# Mutating a nanobody against a bacterial SWIM-type domain-containing protein

The site on this bacterial SWIM-type domain-containing protein posed a mixed chemical problem: its helices and an adjoining loop place hydrophobic side chains beside polar and charged ones. A binder had to cover the former without burying the latter unpaired.

Target: MARITLFAQSDAEEPFEVVFTREDGKLTIRCNCPEGISDRICEHKTRLASNDYLMLANPGEMRELMEAHLWVIQSPVSDLLLRLFDLQRDDKQDDRLREKIEHEIALAMKEGSLIDSP

Starting nanobody: QVQLVESGGGSVQAGGSLRLSCAASGSISFGNAAAWFRQAPGKGREGVAVINFEGYYADAVKGRFTISQDNAKNTLYLQMNSLKPEDTAMYYCAAARLLRLGAPIFDPSEYDYWGQGTQVTVSS

Predicted complex (target, then binder):
């Protein structure tokens, strides 16, 4: 089991904790923000999984961010994120498709998604 | 709706300075990859500066231009010093929310979001 913990920007006194876990070839991503506790996608998981360094509360974690992102690129989560971003970029107003993709991302992050190769 | 809007262009004499700004709306973050590109008449769009935690610059502008961002204002900047007539171009702000591993960061095809541009004209 490998584990990377990153701290995400927060309006609260303490940053939110986002944990990337790689176990048995599966990637899980969890966040302790209100949306993450409810097993929904949140901007903390979404932006950190996309290698967005401006979401880091601690800039000293940049190397860890890049490693966690490598796990994401090797998993189906990256393709789902690209699909979500394509919907947002193309200004498509298909709320049902967007919600379905968001649900698929949340489920993949919670239950684990296979990583092709370390 | 996601948009990038550039400002700060204009006319200046050689040796002068300009600061370009790019405001993002919607869900755009400049935290993955954000860039300035430029296009002179009759030429292709070329990369000028990219920021992805650190700044990267085309050889023609190194030491004269500085890319930066202000997360609180969701704004990307390009500080342009010691301007030359060769810097005359339409300048475009660009952003990507997810880059592939090893993506060529100065390739315009890697960027998903684009502004309409701001003109910079440098006279002798």
């Amino acid at each position: 089991m490998a584990r990377i913990t990153l701290f995400a920007q927060s309006d609260a006194e303490e940053p939110f904790e986002v944990v990337f876990t790689r176990e048995d070839g599966k990637l899980t991503i969890r966040c302790n923000c209100p949306e993450g506790i409810s097993d929904r996608i949140c901007e903390h998981k979404t932006r950190l999984a996309s290698n967005d360094y401006l979401m880091l509360a601690n800039p000293g974690e940049m190397r860890e961010l890049m490693e966690a992102h490598l796990w994401v690129i090797q998993s189906p989560v990256s393709d789902l994120l690209l699909r979500l971003f394509d919907l947002q970029r193309d200004d498509k107003q298909d709320d049902r498709l967007r919600e379905k993709i968001e649900h698929e991302i949340a489920l993949a992050m919670k239950e684990g998604s296979l990583i092709d190769s370390p | 709706q996601v948009q990038l809007v550039e400002s700060g262009g204009g006319s200046v004499q050689a040796g002068g300075s300009l600061r370009l700004s790019c405001a993002a709306s919607g869900s755009i973050s400049f935290g993955n990859a954000a860039a300035w590109f430029r296009q002179a008449p009759g030429k292709g769009r070329e990369g000028v500066a990219v920021i992805n935690f650190e700044g990267y610059y085309a050889d023609a502008v190194k030491g004269r231009f500085t890319i930066s961002q202000d997360n609180a204002k969701n704004t990307l900047y390009l500080q342009m010093n010691s301007l030359k007539p060769e810097d005359t171009a339409m300048y475009y702000c660009a952003a990507a929310r997810l880059l592939r591993l090893g993506a060529p960061i100065f390739d315009p095809s890697e960027y998903d979001y684009w502004g309409q541009g701001t003109q910079v004209t440098v006279s002798s």

Effects on binding were predicted from modelled interfaces, so neither structures nor outcomes were measured. Numbering is sequential along each chain, not an antibody scheme. All mutations were in the binder, and each variant was compared with the reference, the best design up to that point.

## 1. F53Y, R97G, L98I

Binder Phe53 (CDR2) contacted target Tyr53 and Met62. In CDR3, Arg97 lay against target Phe85 and hydrogen-bonded to Gln88, while Leu98 touched target Ser50, Leu82 and Phe85. For this variant, the interface was predicted to bind worse. No reliable pose emerged; losing the arginine and moving leucine's branch point may both have loosened the fit around Phe85.

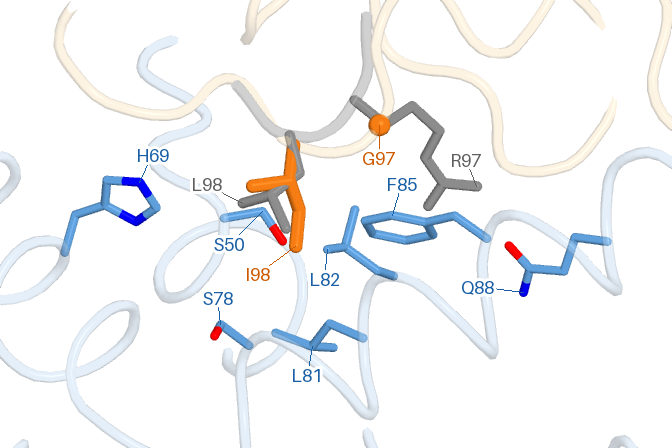
L98I and R97G near target Leu82, Phe85 and Gln88, with old side chains gray, new ones orange and target residues blue. These views use one predicted model apiece and draw its polar contacts as dashes; a bond that most other predictions lack is treated as absent in the text.

## 2. S27R, F30L, R97P

In CDR1, Ser27 had no stable contact and Phe30 grazed target Tyr53 and Leu54; binder Arg97 engaged target Phe85 and Gln88. Predicted target engagement was reduced. The pose was uncertain, but proline cannot donate arginine's hydrogen bond and may have distorted CDR3.

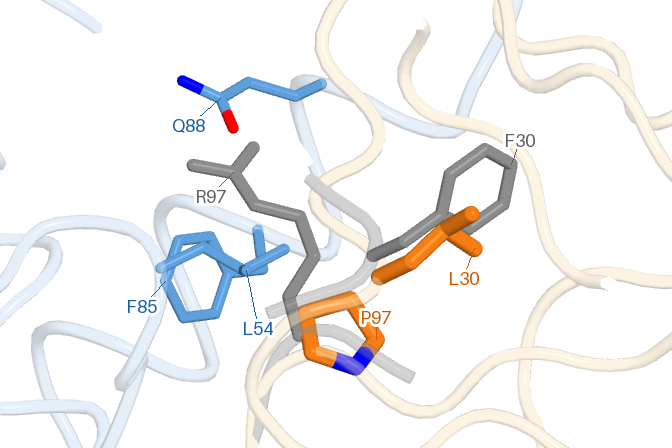
R97P and F30L with target Leu54, Phe85 and Gln88.

## 3. S29L, R97Y

Binder Ser29 (CDR1) hydrogen-bonded to target Arg47 and Asp52, and binder Arg97 to target Gln88. Against the reference, the variant was expected to bind much more weakly. It lacked a dependable pose. Leucine may have left the charged target residues unpartnered, and rigid tyrosine may have fitted poorly.

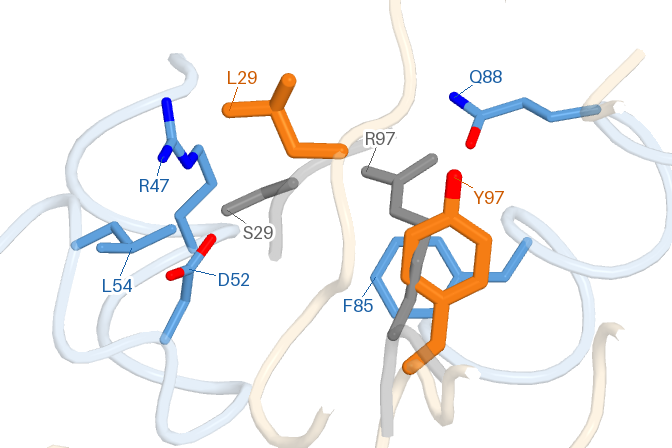
R97Y and S29L with target Arg47, Asp52, Phe85 and Gln88.

## 4. F53L, L98G

Binder Phe53 met target Tyr53 and Met62, while binder Leu98 covered target Leu82 and Phe85. Computed affinity was sharply lowered. No pose could be assigned, though glycine probably left a hydrophobic patch uncovered.

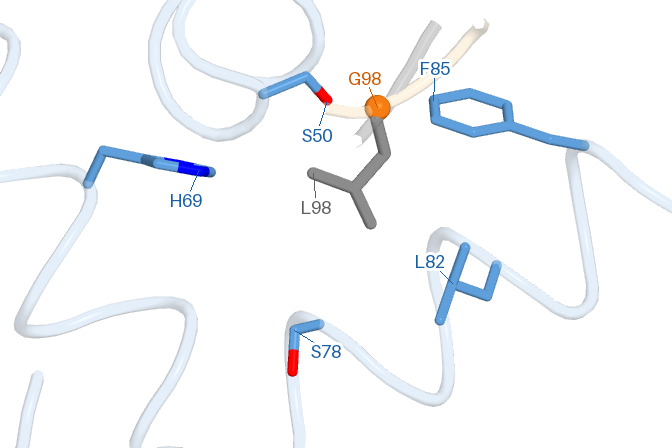
L98G, overlaid on the reference pose, near target Leu82 and Phe85.

## 5. N52Y, R97N

Binder Asn52 (CDR2) only brushed target Tyr53, and binder Arg97 engaged target Phe85 and Gln88. This interface was predicted to bind better, and the variant, with both mutations, became the reference.

Binder Tyr52 hydrogen-bonded to target His69 and rested on Ile73, while binder Asn97 kept only the Phe85 contact. The pose shifted: binder Ser29 gained packing on target Tyr53 and Leu54 but lost Arg47, and binder Phe30 replaced Gly31 in backbone bonding to Tyr53, which binder Phe53 no longer touched. Tyrosine's ring and hydroxyl plausibly suited the mixed His69/Ile73 surface, although neither mutation was tested alone.

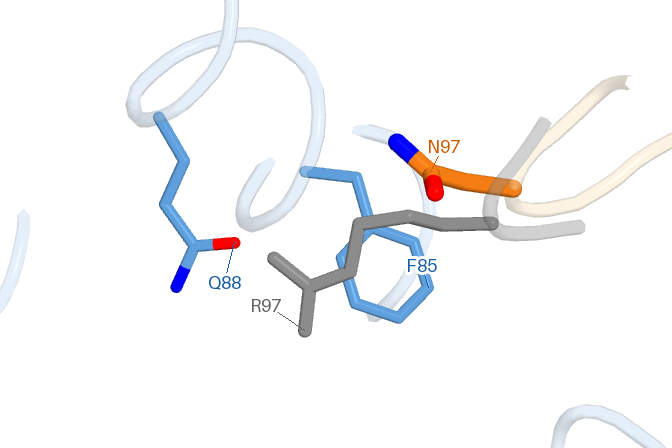
R97N beside target Phe85 and Gln88.

## 6. F30V, G31P, Y111L

The backbones of binder Phe30 and Gly31 bonded to target Tyr53 and Asn51, respectively; Tyr111 (CDR3) had no lasting contact. Modelled engagement fell steeply. The pose was unresolved. Proline, with its restricted backbone and no amide hydrogen, may have disrupted CDR1's pairing with the target loop.

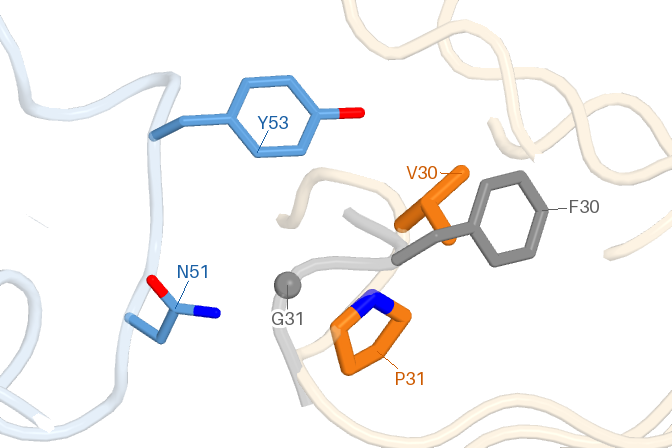
F30V and G31P beside target Asn51 and Tyr53.

## 7. S29T, Y52L

Binder Ser29 bonded to target Asp52 and nestled against Tyr53 and Leu54; binder Tyr52 engaged target His69 and Ile73. Much weaker binding was predicted, and no trustworthy pose was found. Leucine offers no side-chain hydrogen bond to His69, and threonine's extra methyl may have crowded the target loop.

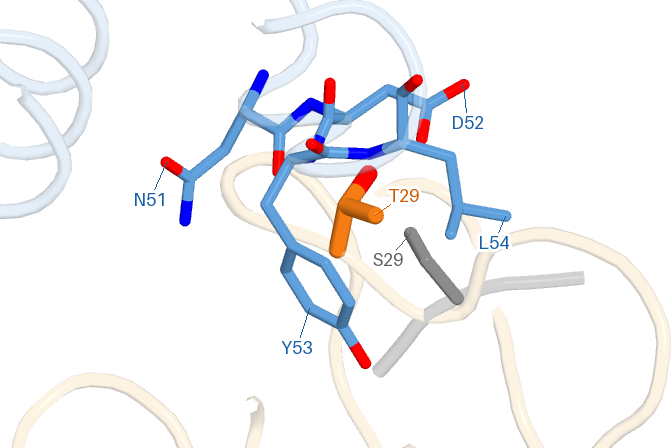
S29T, overlaid on the reference pose, beside target Asp52, Tyr53 and Leu54.

## 8. S27P, I28S, R100V

Binder Ser27 and Ile28 (CDR1) skimmed target Leu54, with Ser27 also near Asp52. Arg100 (CDR3) lay on target Leu82. Expected affinity dropped far below that of the reference. The pose was indeterminate; valine may have been too short to reach Leu82, or CDR1 may have changed shape.

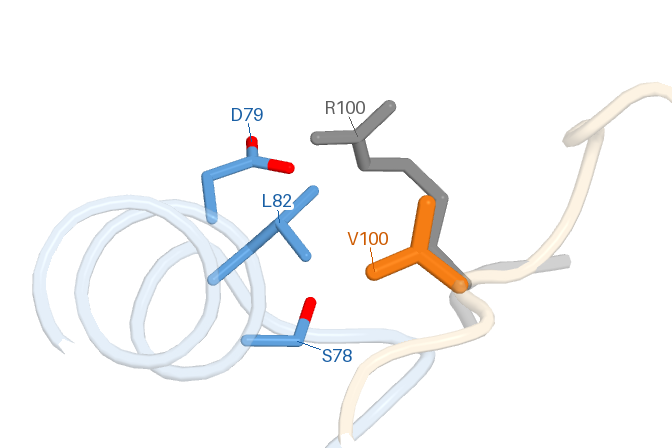
R100V, overlaid on the reference pose, near target Asp79 and Leu82.

## 9. F30L, R100S

Binder Phe30 bonded to target Tyr53 through its backbone, and binder Arg100 rested on target Leu82. The interface was predicted to bind far worse. Leu30 kept the backbone bond, but Ser100 merely grazed target Asp79, and binder Ser29 lost its packing on Tyr53. Arginine's long aliphatic stem probably mattered, though F30L may also have unsettled CDR1.

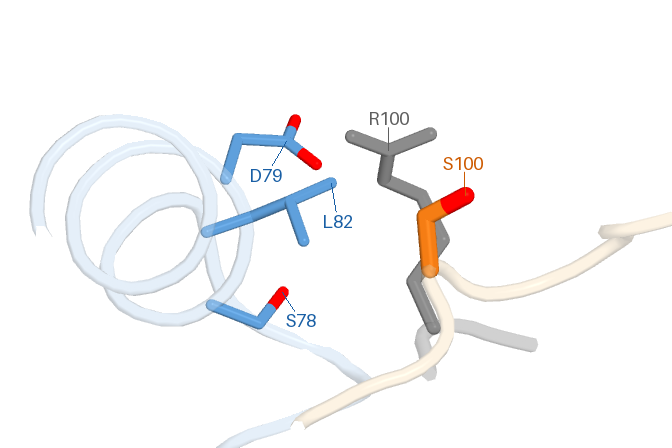
R100S near target Ser78, Asp79 and Leu82.

## 10. N32G, L98G, A103V

Asn32 (CDR1) lightly touched target Ser50, Asn51 and His69. Binder Leu98 sat among target Ser78, Leu81, Leu82 and Phe85, while Ala103 (CDR3) had no stable contact. Computed engagement was greatly reduced. No clear pose resulted, and removing the well-packed leucine was the likeliest cause.

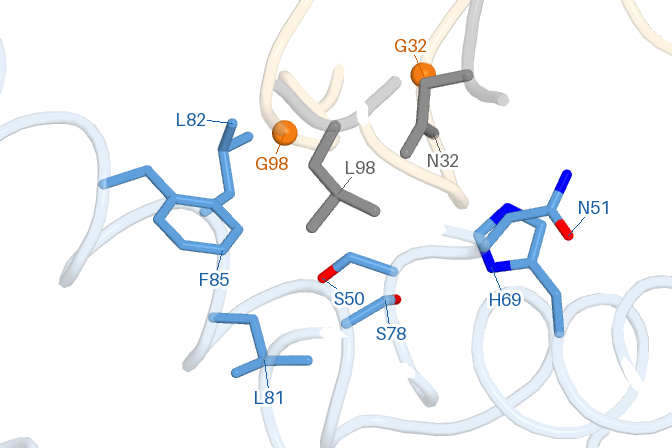
L98G and N32G, overlaid on the reference pose, with target Asn51, Leu82 and Phe85.

## 11. G26F, F53Y

Gly26 (CDR1) brushed target Leu54, and binder Phe53 lay across target Met66, His69 and Ile73. The variant was expected to bind far more weakly, and its pose was uncertain. The added hydroxyl may have suited this largely nonpolar surface poorly, or CDR1 may have needed glycine's flexibility.

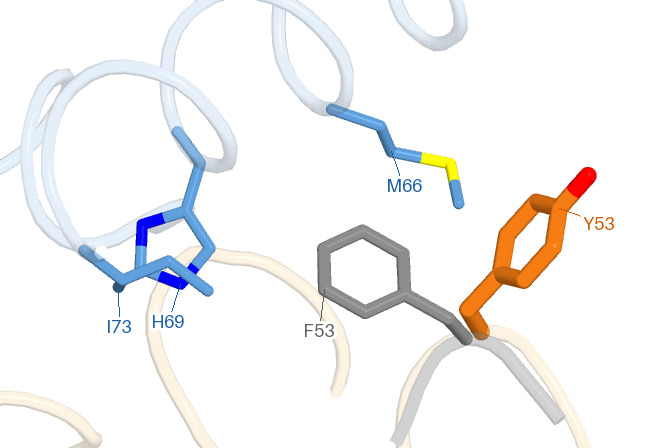
F53Y, overlaid on the reference pose, against target Met66, His69 and Ile73.

## 12. F30M, Y52K

Binder Phe30 made its backbone bond to target Tyr53, and binder Tyr52 engaged target His69 and Ile73. Predicted affinity was much lower. No pose was established, but lysine plausibly put a charge where a ring had covered Ile73.

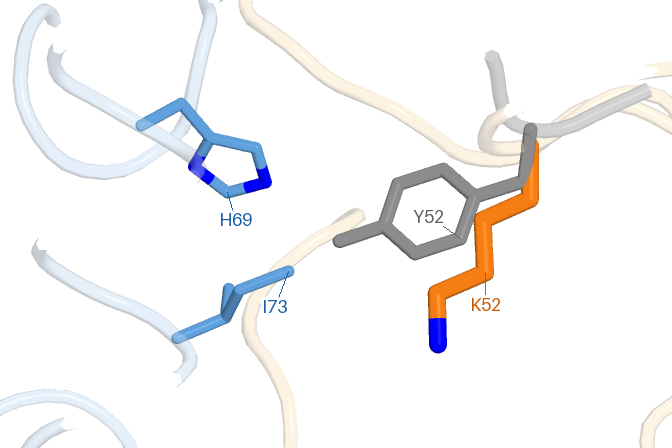
Y52K, overlaid on the reference pose, near target His69 and Ile73.

## 13. N32G, L98G, I105L

Binder Asn32 skimmed target Ser50, Asn51 and His69, binder Leu98 filled the target's Leu81/Leu82/Phe85 patch, and Ile105 (CDR3) had no persistent contact. The modelled interface bound far worse. Its pose was unreliable, as with each earlier L98G variant, again suggesting a need for the leucine.

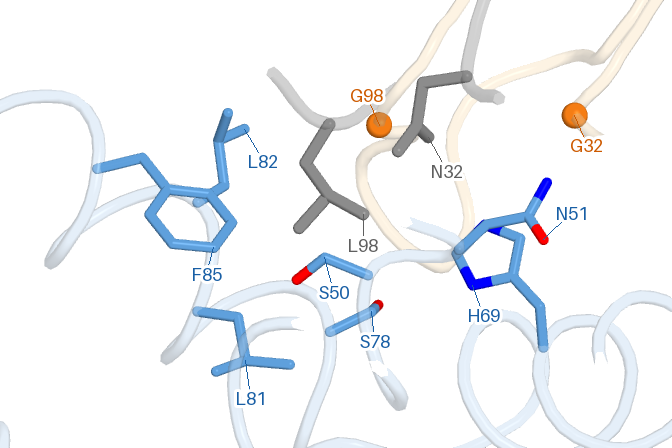
L98G and N32G with target Ser50, Asn51, Leu82 and Phe85.

## 14. N32G, N97R, S109E

Binder Asn32 lightly contacted target Ser50, Asn51 and His69, binder Asn97 touched target Phe85, and Ser109 (CDR3) had no stable contact. Predicted engagement was greatly improved, and all three mutations passed into the new reference.

Arg97 kept the Phe85 packing and restored the hydrogen bond to target Gln88. Gly32 still grazed Ser50 and Asn51, Glu109 found no lasting partner, and framework Asn74 lost its packing on target Tyr53. Arginine's reach was the most visible explanation, but was not isolated. The tolerance of N32G here further implicated L98G in variants 10 and 13.

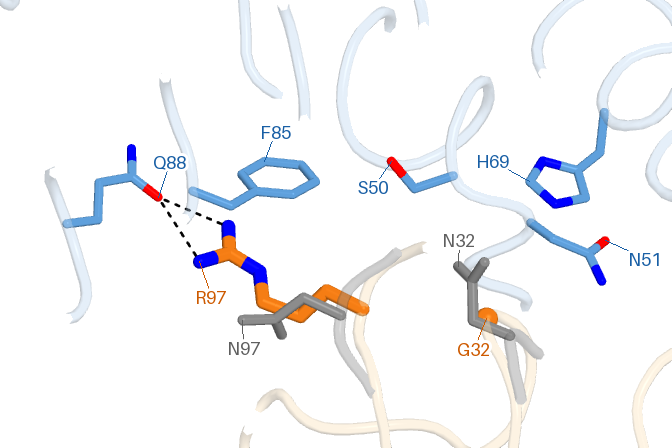
N97R and N32G with target Ser50, Asn51, Phe85 and Gln88.

## 15. F53T, D112E

Binder Phe53 contacted target Met66 and His69, and Asp112 (CDR3) formed a salt bridge with target Arg89. Variant and reference were predicted to bind about equally, so the reference was retained.

Thr53 touched target Leu70, while Glu112 kept its Arg89 packing but traded the salt bridge for a backbone hydrogen bond. Binder Tyr52 lost target His69, whereas framework Asn71 and Asn74 gained packing on target Met62 and Tyr53, respectively. Gains apparently offset losses.

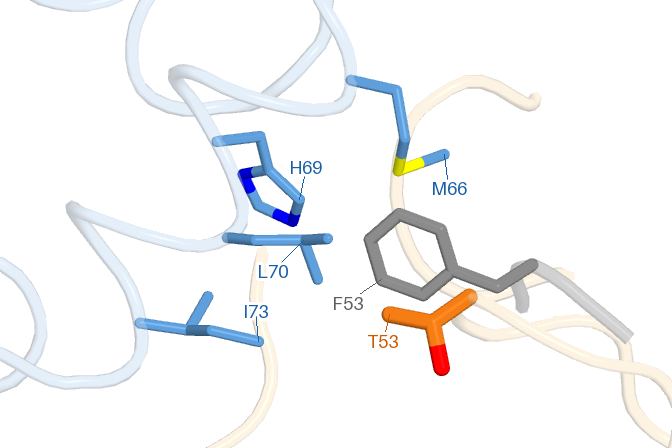
F53T near target Met66, His69 and Leu70.

## 16. G32S, L98S, L101V

Binder Gly32 grazed target Ser50 and Asn51, binder Leu98 occupied the target's Leu81/Leu82/Phe85 patch, and Leu101 (CDR3) covered target Ile73 and Gln74. Computed affinity was heavily lowered. No firm pose emerged; shortening both leucines, one to a polar residue, probably cost hydrophobic burial.

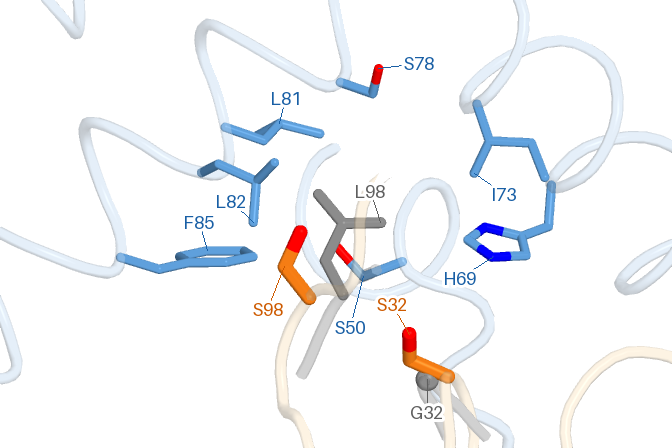
L98S and G32S, overlaid on the reference pose, with target Ser50, Leu82 and Phe85.

## What the predictions favored

Variant 14 was the best design, with a confidently modelled interface and far better predicted binding than the start. Its net mutations were N32G, N52Y and S109E.

Final nanobody: QVQLVESGGGSVQAGGSLRLSCAASGSISFGGAAAWFRQAPGKGREGVAVIYFEGYYADAVKGRFTISQDNAKNTLYLQMNSLKPEDTAMYYCAAARLLRLGAPIFDPEEYDYWGQGTQVTVSS

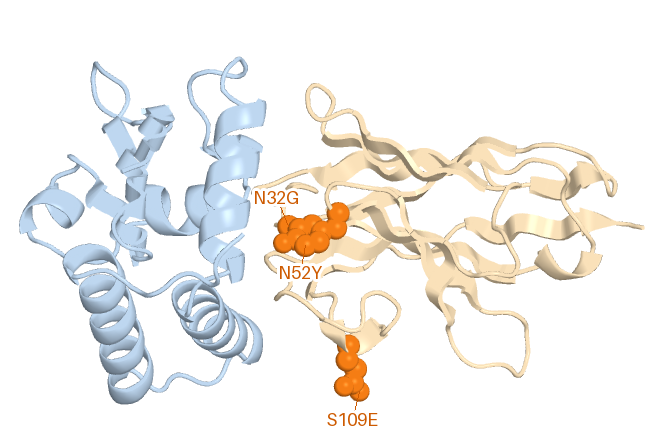
The final complex, with the target pale blue, the binder pale orange and side chains differing from the start as orange spheres.

On the target's helices, the predictions favored leucine at binder position 98 against Leu81, Leu82 and Phe85, and at 101 against Ile73. Long arginines suited binder positions 97, spanning target Phe85 and Gln88, and 100, covering target Leu82. Binder Tyr52 offered target His69 both a ring and a hydrogen bond. Binder Phe53 on target Met66 and the acidic Asp112 opposite target Arg89 also contributed contacts, but were jointly replaceable by threonine and glutamate.

At the target loop, the models favored a small hydroxyl-bearing Ser29 against Asp52 and backbone bonds from binder Phe30 and Gly31 to Tyr53 and Asn51, with framework Asn71 and Asn74 supporting Tyr53. They disfavored variants that replaced binder Leu98, shortened Arg100, enlarged Ser29, put leucine or lysine at 52, or introduced proline into the binding loops. Because every variant combined mutations, these preferences for individual positions remained inferences.